A helical minibinder for an anti-sigma factor antagonist

The target was an anti-sigma factor antagonist from Calditrichota, or possibly one domain of it.

Target sequence: MLKIKKSSIDNIGVITLVGKLSGIDCTGTIQEKVKEINSKEKIKNFIVDMAKVKWIDSTGLGELIATLSSVQKQGGNMVLVNIPSPVQSLLKMTNLDQIFDTFNNMDDALAAFNSKKKK

Starting binder, 72 residues: SSFSKEEMKEMMKEFKEARKTVVEAFKNIMKIIKNGGSLSEEEEEELEKLEKKLADALSKQFDILQKLFANQ

Backbone model:
Amino acid sequence: MLKIKKSSIDNIGVITLVGKLSGIDCTGTIQEKVKEINSKEKIKNFIVDMAKVKWIDSTGLGELIATLSSVQKQGGNMVLVNIPSPVQSLLKMTNLDQIFDTFNNMDDALAAFNSKKKK
Amino acid sequence: SSFSKEEMKEMMKEFKEARKTVVEAFKNIMKIIKNGGSLSEEEEEELEKLEKKLADALSKQFDILQKLFANQ
Repeated sequence: MLKIKKSSIDNIGVITLVGKLSGIDCTGTIQEKVKEINSKEKIKNFIVDMAKVKWIDSTGLGELIATLSSVQKQGGNMVLVNIPSPVQSLLKMTNLDQIFDTFNNMDDALAAFNSKKKK
Repeated sequence: SSFSKEEMKEMMKEFKEARKTVVEAFKNIMKIIKNGGSLSEEEEEELEKLEKKLADALSKQFDILQKLFANQ
């Protein structure tokens, strides 16, 4: 079962995933949370914190990709942080490491978004 | 109880092709999204086809992984 927590930091949406990102029940769930934050706070950039993800399957990966596509369609960007080693290996094996921008921790992800403000 | 040499070779070929398909489909999705503001009906249809192609390629990869590792 997947729990999704939402928050924001410096106009960046933070989506925290807890549990199993798998099966039909996860379809649309991350997209719904992103849509809530975007509509209520006019936030276009998102960080997905995966530290507590225990398992992921093709449906879960599909949900992450669909969420990334939706964010990009609105002119924003989405990055992944704190990816557990088994999930990181799966991303590499499936070639999805070429699709997602990833960071080791929250601070690095926040810094990447803040580098654009210095322009 | 195990896969033949030819079956393993074909599964690995399909897996490699599916890996390429995922990246190519996503790149094409991004091209459509980045090139236009409002999307035409034709562009929306192409996005749906690409999203299905990507989802099918992911599913194929997981199907092959399950076969290769047996106890998944």

The site was largely helical. Its nonpolar residues included Leu61, Ile65, Leu68, Leu90, Met93 and Ile99, and its polar ones Asp57, Ser58, Gln72, Lys73 and Asn95. The binder lay against it with two helices.

All structures and binding effects described here were computed, not measured. Each variant was built from and compared with the working design, the best obtained up to that point. Replacements were always in the binder and were carried forward only where stated.

(1) Val23→Met/Phe26→Tyr altered helix 1, where the valine touched target Asn95 and Gln98 and the phenylalanine lay against target Ile65, Leu68 and Ile99. After these replacements, the binder showed a gain in predicted affinity, and both were kept. Methionine reached target Ile99 in place of Gln98, while tyrosine preserved the ring contacts and hydrogen-bonded to target Gln72. Together these changes apparently outweighed the loss of hydrogen bonds between binder Arg19 and target Asn95.

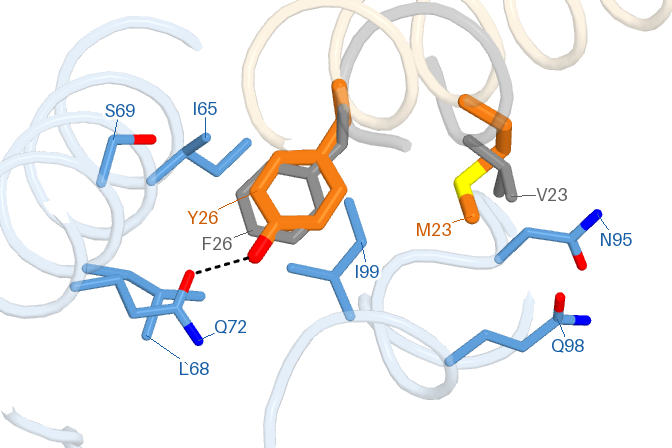
Val23→Met/Phe26→Tyr near target Ile65, Gln72, Asn95 and Ile99, with old side chains gray, new ones orange and target residues blue. The close-ups each come from a single predicted structure, whose polar contacts are dashed; the text goes by what most predictions agree on, which may be fewer bonds.

(2) Ser59→Asn/Leu65→Ala changed two helix 2 residues, the serine grazing target Ser58 and the leucine grazing target Leu90 and Met93. The pair was flagged for a predicted loss of affinity. Asparagine hydrogen-bonded to target Ser58, but alanine made no lasting contact, suggesting that even light nonpolar coverage was useful.

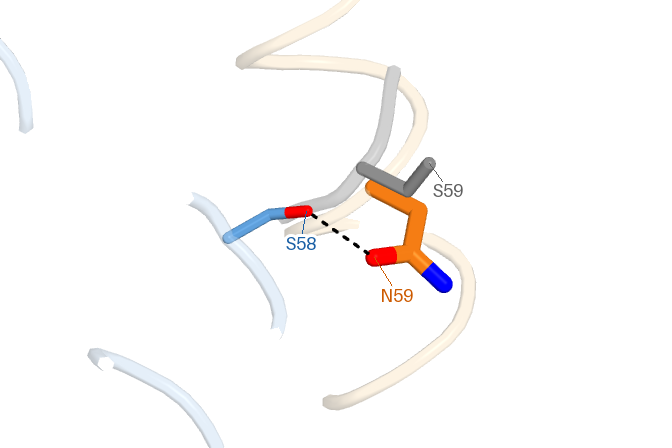
Ser59→Asn beside target Ser58.

(3) Ala55→Gln/Phe62→Met replaced, in helix 2, an alanine without a regular partner and a ring resting on target Asp57, Ser58, Leu61 and Leu90. According to the prediction, this variant bound better than the working design, which it succeeded. Methionine kept the ring's partners, glutamine hydrogen-bonded to the backbone of target Ser58, and binder Ser59 also bonded to that residue. The added polar contacts may explain the gain, although neither replacement was tried alone.

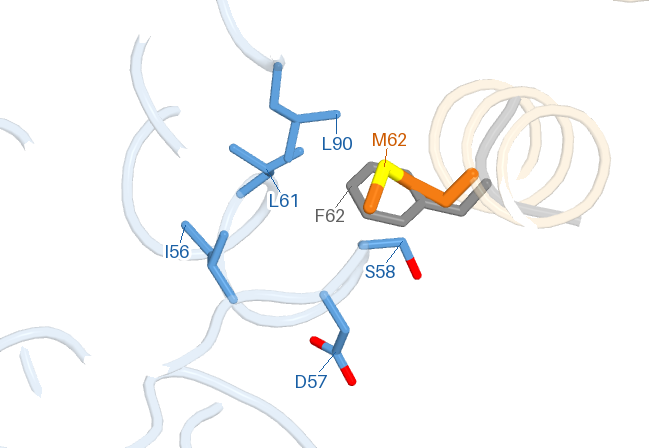
Phe62→Met among target Asp57, Ser58, Leu61 and Leu90.

(4) Arg19→Gln/Met62→Gly changed that methionine and a helix 1 arginine that hydrogen-bonded to the backbone of target Met93 and touched Thr94 and Asn95 beside it. With these replacements, the modelled binder held the target far less firmly. Glutamine reproduced the arginine's contacts, whereas glycine kept none of the methionine's, and binder Ser59 lost its hydrogen bond. Glycine, which also destabilizes helices, was the likelier cause.

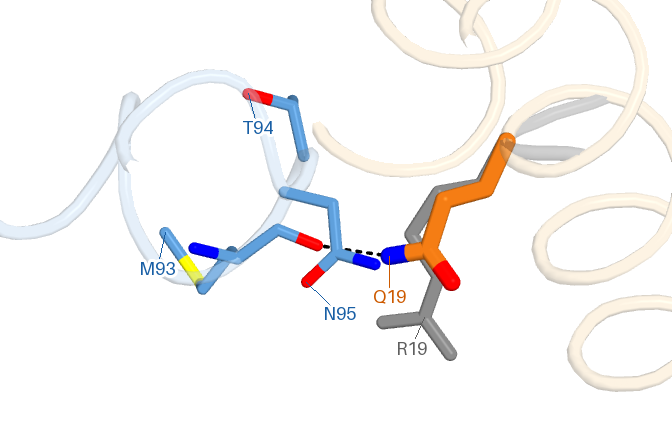
Arg19→Gln beside target Met93, Thr94 and Asn95.

(5) Leu54→Phe/Gln55→Glu altered a helix 2 leucine lying on target Ile65 and the glutamine bonded to target Ser58. The prediction made this pair a loser for binding by a wide margin. Phenylalanine additionally reached target Leu96 and Ile99, but binder Tyr26 lost its hold on target Ile65, Leu68 and Gln72, perhaps through crowding. Glutamate, whose side chain lacks a hydrogen-bond donor, gave up the backbone bond.

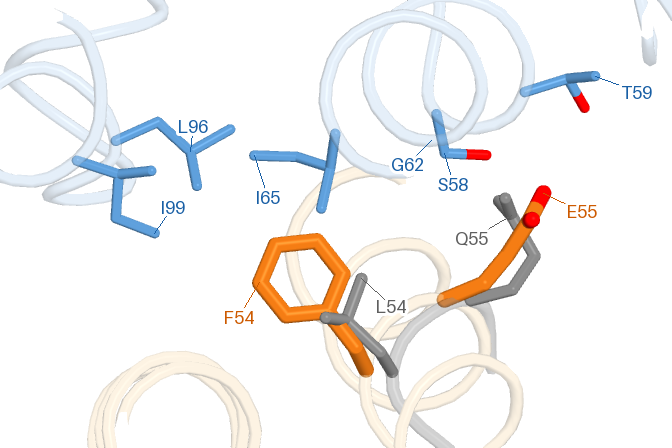
Leu54→Phe/Gln55→Glu near target Ser58, Ile65, Leu96 and Ile99.

(6) Leu58→Ala/Met62→Val shortened two helix 2 side chains that both touched target Ser58 and Leu61. As far as predicted binding went, the change was strongly detrimental. Alanine met target Leu96 and valine retained target Asp57, Ser58 and Leu90, but neither reached target Leu61. Binder Arg19 also lost its backbone hydrogen bond, suggesting that the interface had shifted around the missing bulk.

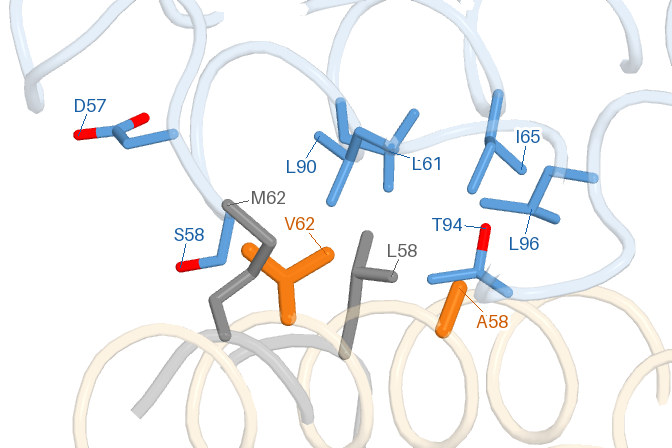
Leu58→Ala/Met62→Val near target Ser58, Leu61, Leu90 and Leu96.

(7) Tyr26→Trp/Met62→Arg replaced the ring bonded to target Gln72 and the methionine covering target Leu61 and Leu90. Afterward, the binder showed a large loss in computed affinity. Tryptophan kept the nonpolar contacts and added target Ser69 but lacked the hydrogen bond. Arginine left both target leucines and bonded to target Thr59, probably because its charge suited the nonpolar patch poorly.

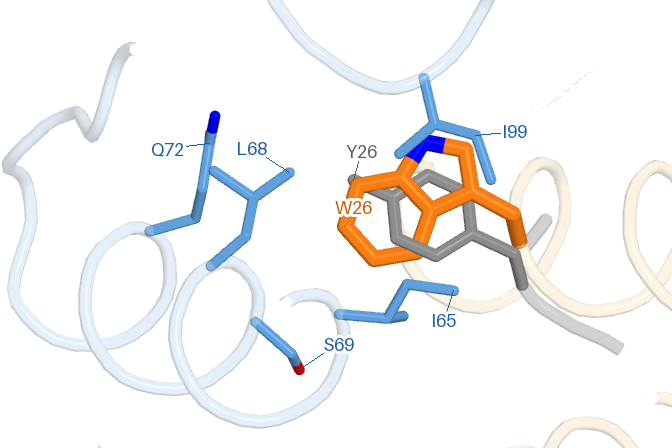
Tyr26→Trp among target Ile65, Leu68, Ser69, Gln72 and Ile99.

(8) Leu54→Ile/Met62→Gly changed the leucine on target Ile65 and the methionine spanning target Asp57, Ser58, Leu61 and Leu90. The calculation flagged a loss of affinity. Isoleucine maintained the leucine's contact, while glycine again left its patch uncovered and binder Ser59 lost its bond. The resemblance to variant 4 pointed to glycine as the cause.

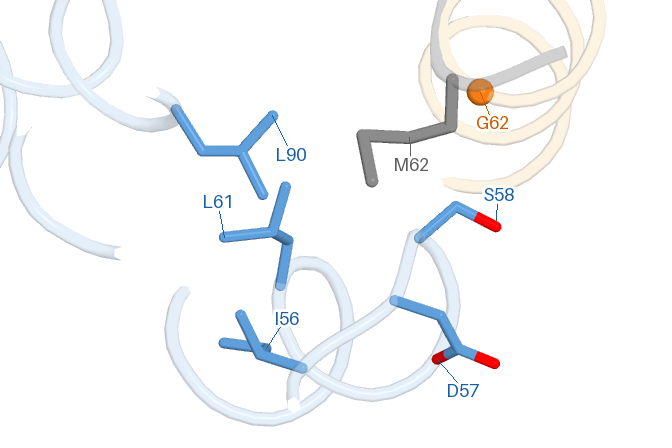
Met62→Gly opposite target Asp57, Ser58, Leu61 and Leu90.

(9) Leu54→Val/Ser59→Ala trimmed the leucine touching target Ile65 and the serine hydrogen-bonded to target Ser58. According to the prediction, the variant bound much like the working design. Valine still reached target Ile65, now joined by binder Leu58, while alanine only brushed target Ser58. The serine's bond seemed either minor or offset by the new packing.

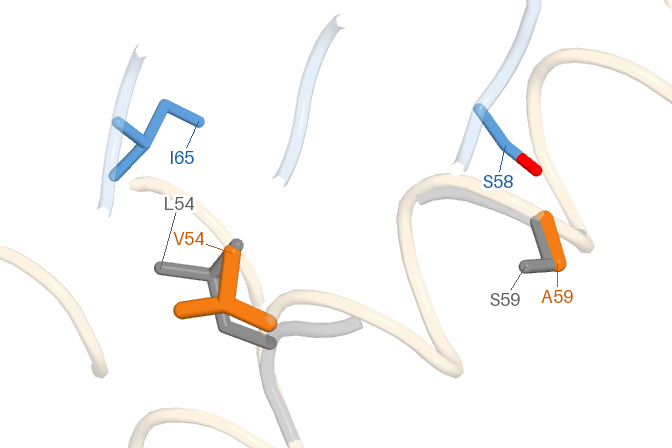
Leu54→Val/Ser59→Ala with target Ser58 and Ile65.

(10) Arg19→Ser/Met62→Tyr replaced the arginine lying along target Met93 to Asn95 and the methionine over target Leu61 and Leu90. With this pair, the binder was expected to hold the target less firmly. Serine hydrogen-bonded to target Asn95 and tyrosine to the backbone of target Ile56. These bonds apparently did not repay the loss of the arginine's contacts with target Met93 and Thr94 and the methionine's with target Leu61.

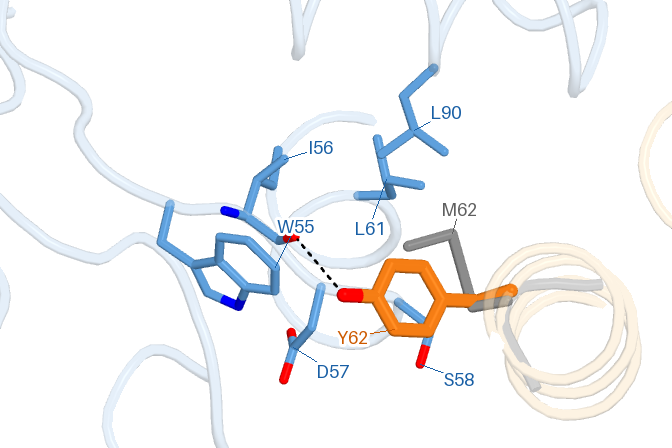
Met62→Tyr near target Ile56, Asp57, Leu61 and Leu90.

(11) Glu44→Lys/Met62→Leu reversed a helix 2 charge that paired with target Lys73 and exchanged the methionine on target Leu61 and Leu90. The computed verdict was roughly neutral for binding. Lysine found no stable partner, and leucine kept all the methionine's contacts. The salt bridge thus appeared dispensable, as solvent-exposed ones often are.

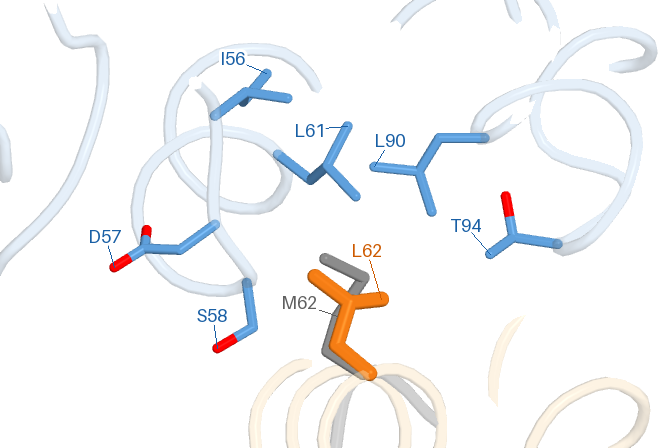
Met62→Leu among target Asp57, Ser58, Leu61 and Leu90.

(12) Met30→His/Met62→Asn replaced two methionines, one in helix 1 against target Gln72, the other on the patch around target Leu61. For predicted binding, this was highly detrimental. Histidine scarcely reached target Gln72, and asparagine retained only target Ser58. A short polar amide was probably a poor cover for the target's leucines, though histidine may have shared the blame.

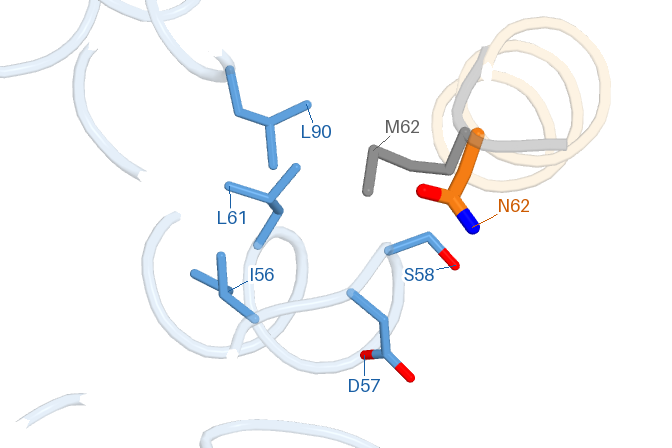
Met62→Asn near target Asp57, Ser58, Leu61 and Leu90.

(13) Leu54→Tyr/Gln61→Tyr placed rings at helix 2 positions that touched target Ile65 and Thr94, respectively. After these replacements, predicted affinity fell far below that of the working design. The binder could not be placed reliably on the target, so no contacts were available to explain the loss.

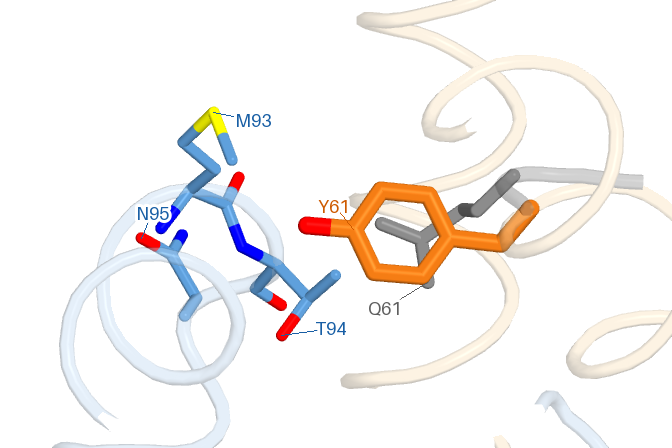
Gln61→Tyr, overlaid on the working design's pose, near target Met93, Thr94 and Asn95.

(14) Ser59→Trp/Leu65→Glu changed the serine bonded to target Ser58 and the leucine resting on target Met93. The variant was flagged for a large predicted loss of affinity. Tryptophan merely skimmed target Ser58, while glutamate stayed against target Met93. Holding a charge beside that nonpolar side chain was plausibly costly, although the bulky ring may also have contributed.

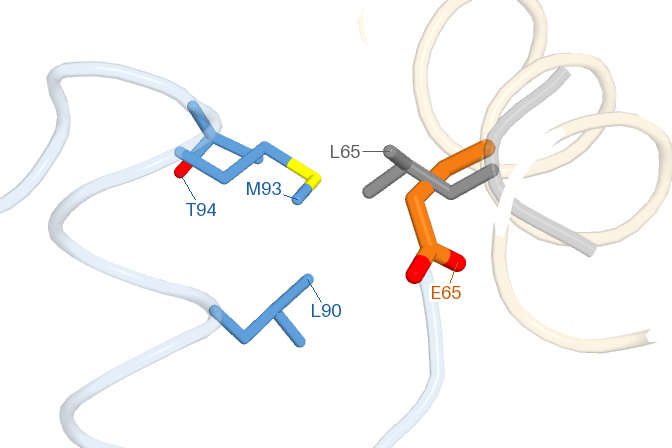
Leu65→Glu near target Leu90, Met93 and Thr94.

(15) Leu54→Ile/Ala57→Gly altered the leucine on target Ile65 and a helix 2 alanine with no persistent target contact. According to the prediction, this variant bound better, and it became the working design. Isoleucine kept the same partner, glycine gained none, and binder Met62 lost touch with target Leu61. The contacts did not explain the gain.

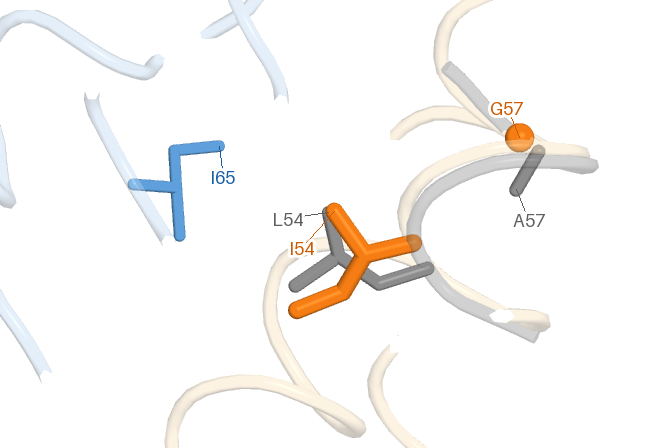
Leu54→Ile/Ala57→Gly with target Ile65.

(16) Glu42→Ala/Ser59→Ala replaced a helix 2 glutamate that did not engage the target and the serine bonded to target Ser58. With both alanines, the modelled binder held the target about as firmly. The serine's bond disappeared, as did the salt bridge from binder Glu44 and a contact between binder Phe69 and target Met93. None therefore seemed essential.

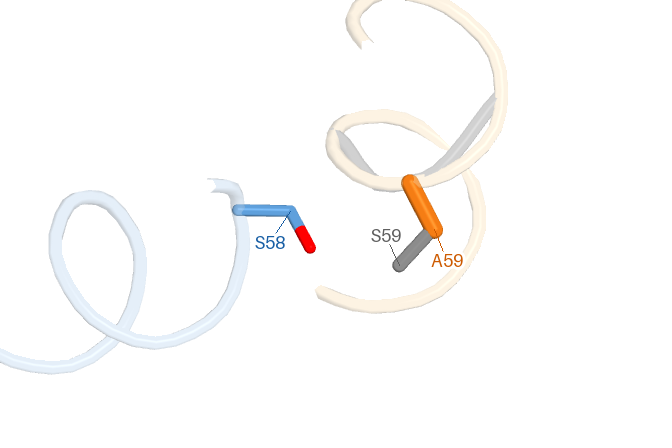
Ser59→Ala beside target Ser58.

(17) Lys27→Arg/Glu51→Gln changed one residue in each helix, neither in sustained contact with the target. The pair was judged about neutral for predicted binding. Arginine remained unengaged, while glutamine hydrogen-bonded to the backbone of target Gly62 and touched target Ala66. The new bond may only have repaid the cost of displacing water.

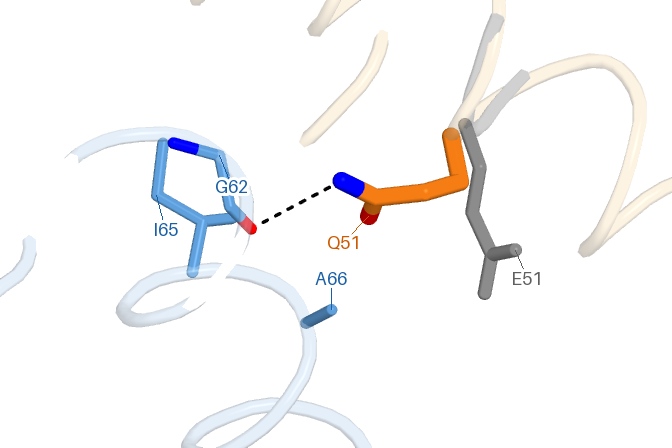
Glu51→Gln near target Gly62, Ile65 and Ala66.

(18) Arg19→Trp/Leu58→Ser replaced the arginine bonded to the backbone of target Met93 and the leucine lying across target Ser58, Leu61 and Ile65. As far as computed binding went, the change was severely detrimental. No dependable arrangement of the complex emerged, leaving the cause uncertain, although shrinking binder Leu58 had also accompanied the loss in variant 6.

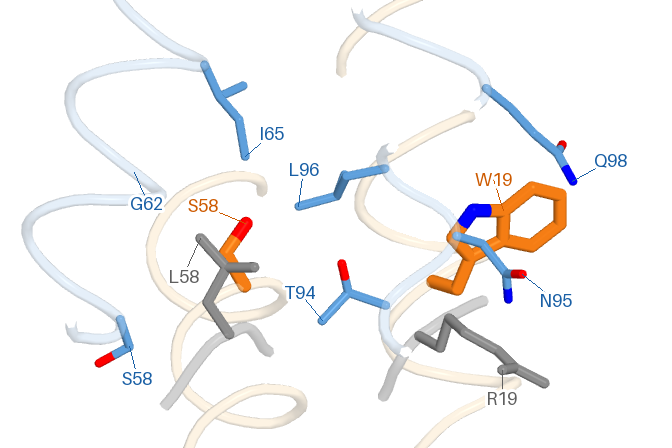
Arg19→Trp/Leu58→Ser with target Ser58, Ile65, Thr94 and Asn95.

(19) Glu44→Asp/Met62→Leu shortened the acid paired with target Lys73 and exchanged the methionine touching target Asp57, Ser58 and Leu90. After these replacements, the binder showed approximate parity with the working design in predicted affinity. Aspartate lost the salt bridge, while leucine kept the methionine's partners and added target Leu61. As in variant 11, leucine appeared an adequate substitute.

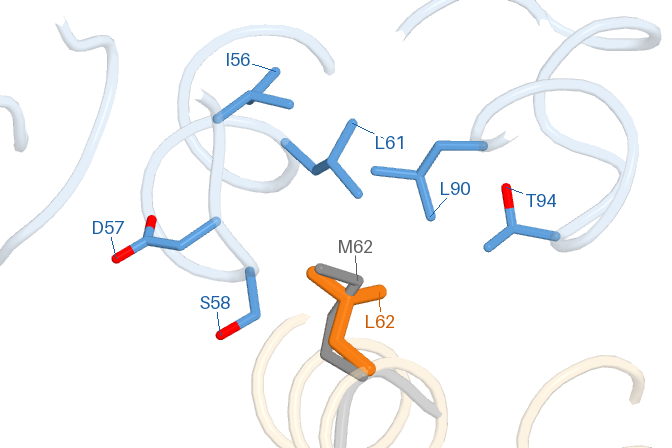
Met62→Leu against target Asp57, Ser58, Leu61 and Leu90.

The best design overall was variant 15, which carried Val23→Met/Phe26→Tyr/Leu54→Ile/Ala55→Gln/Ala57→Gly/Phe62→Met. It was predicted to bind far better than the starting binder, and its interface was modelled with confidence.

Final sequence: SSFSKEEMKEMMKEFKEARKTVMEAYKNIMKIIKNGGSLSEEEEEELEKLEKKIQDGLSKQMDILQKLFANQ

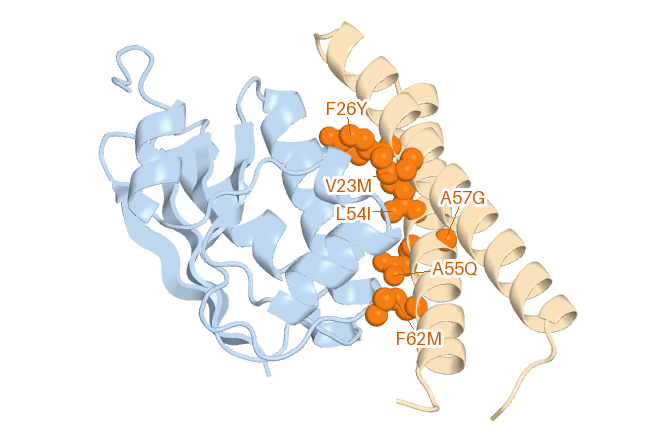
The final complex, with the target pale blue, the binder pale orange and side chains differing from the start as orange spheres.

Because replacements came in pairs, the preferences of single positions remained inferences. On binder helix 1, the predictions favored Met23 and Tyr26, which together covered target Ile65, Leu68 and Ile99 and offered a hydroxyl to target Gln72. They also favored a long hydrogen-bond donor such as Arg19, able to reach the backbone of target Met93. On binder helix 2, they favored an aliphatic residue at 54 (best as isoleucine paired with Gly57), glutamine at 55 for the backbone of target Ser58, leucines at 58 and 65, and methionine or leucine at 62 over target Leu61 and Leu90.

Polar contacts from binder positions 44, 51 and 59 appeared optional. The binder changes to avoid, by these predictions, were aromatic rings at 54, small residues at 58, acids at 55 or 65, and glycine or polar or charged side chains at 62.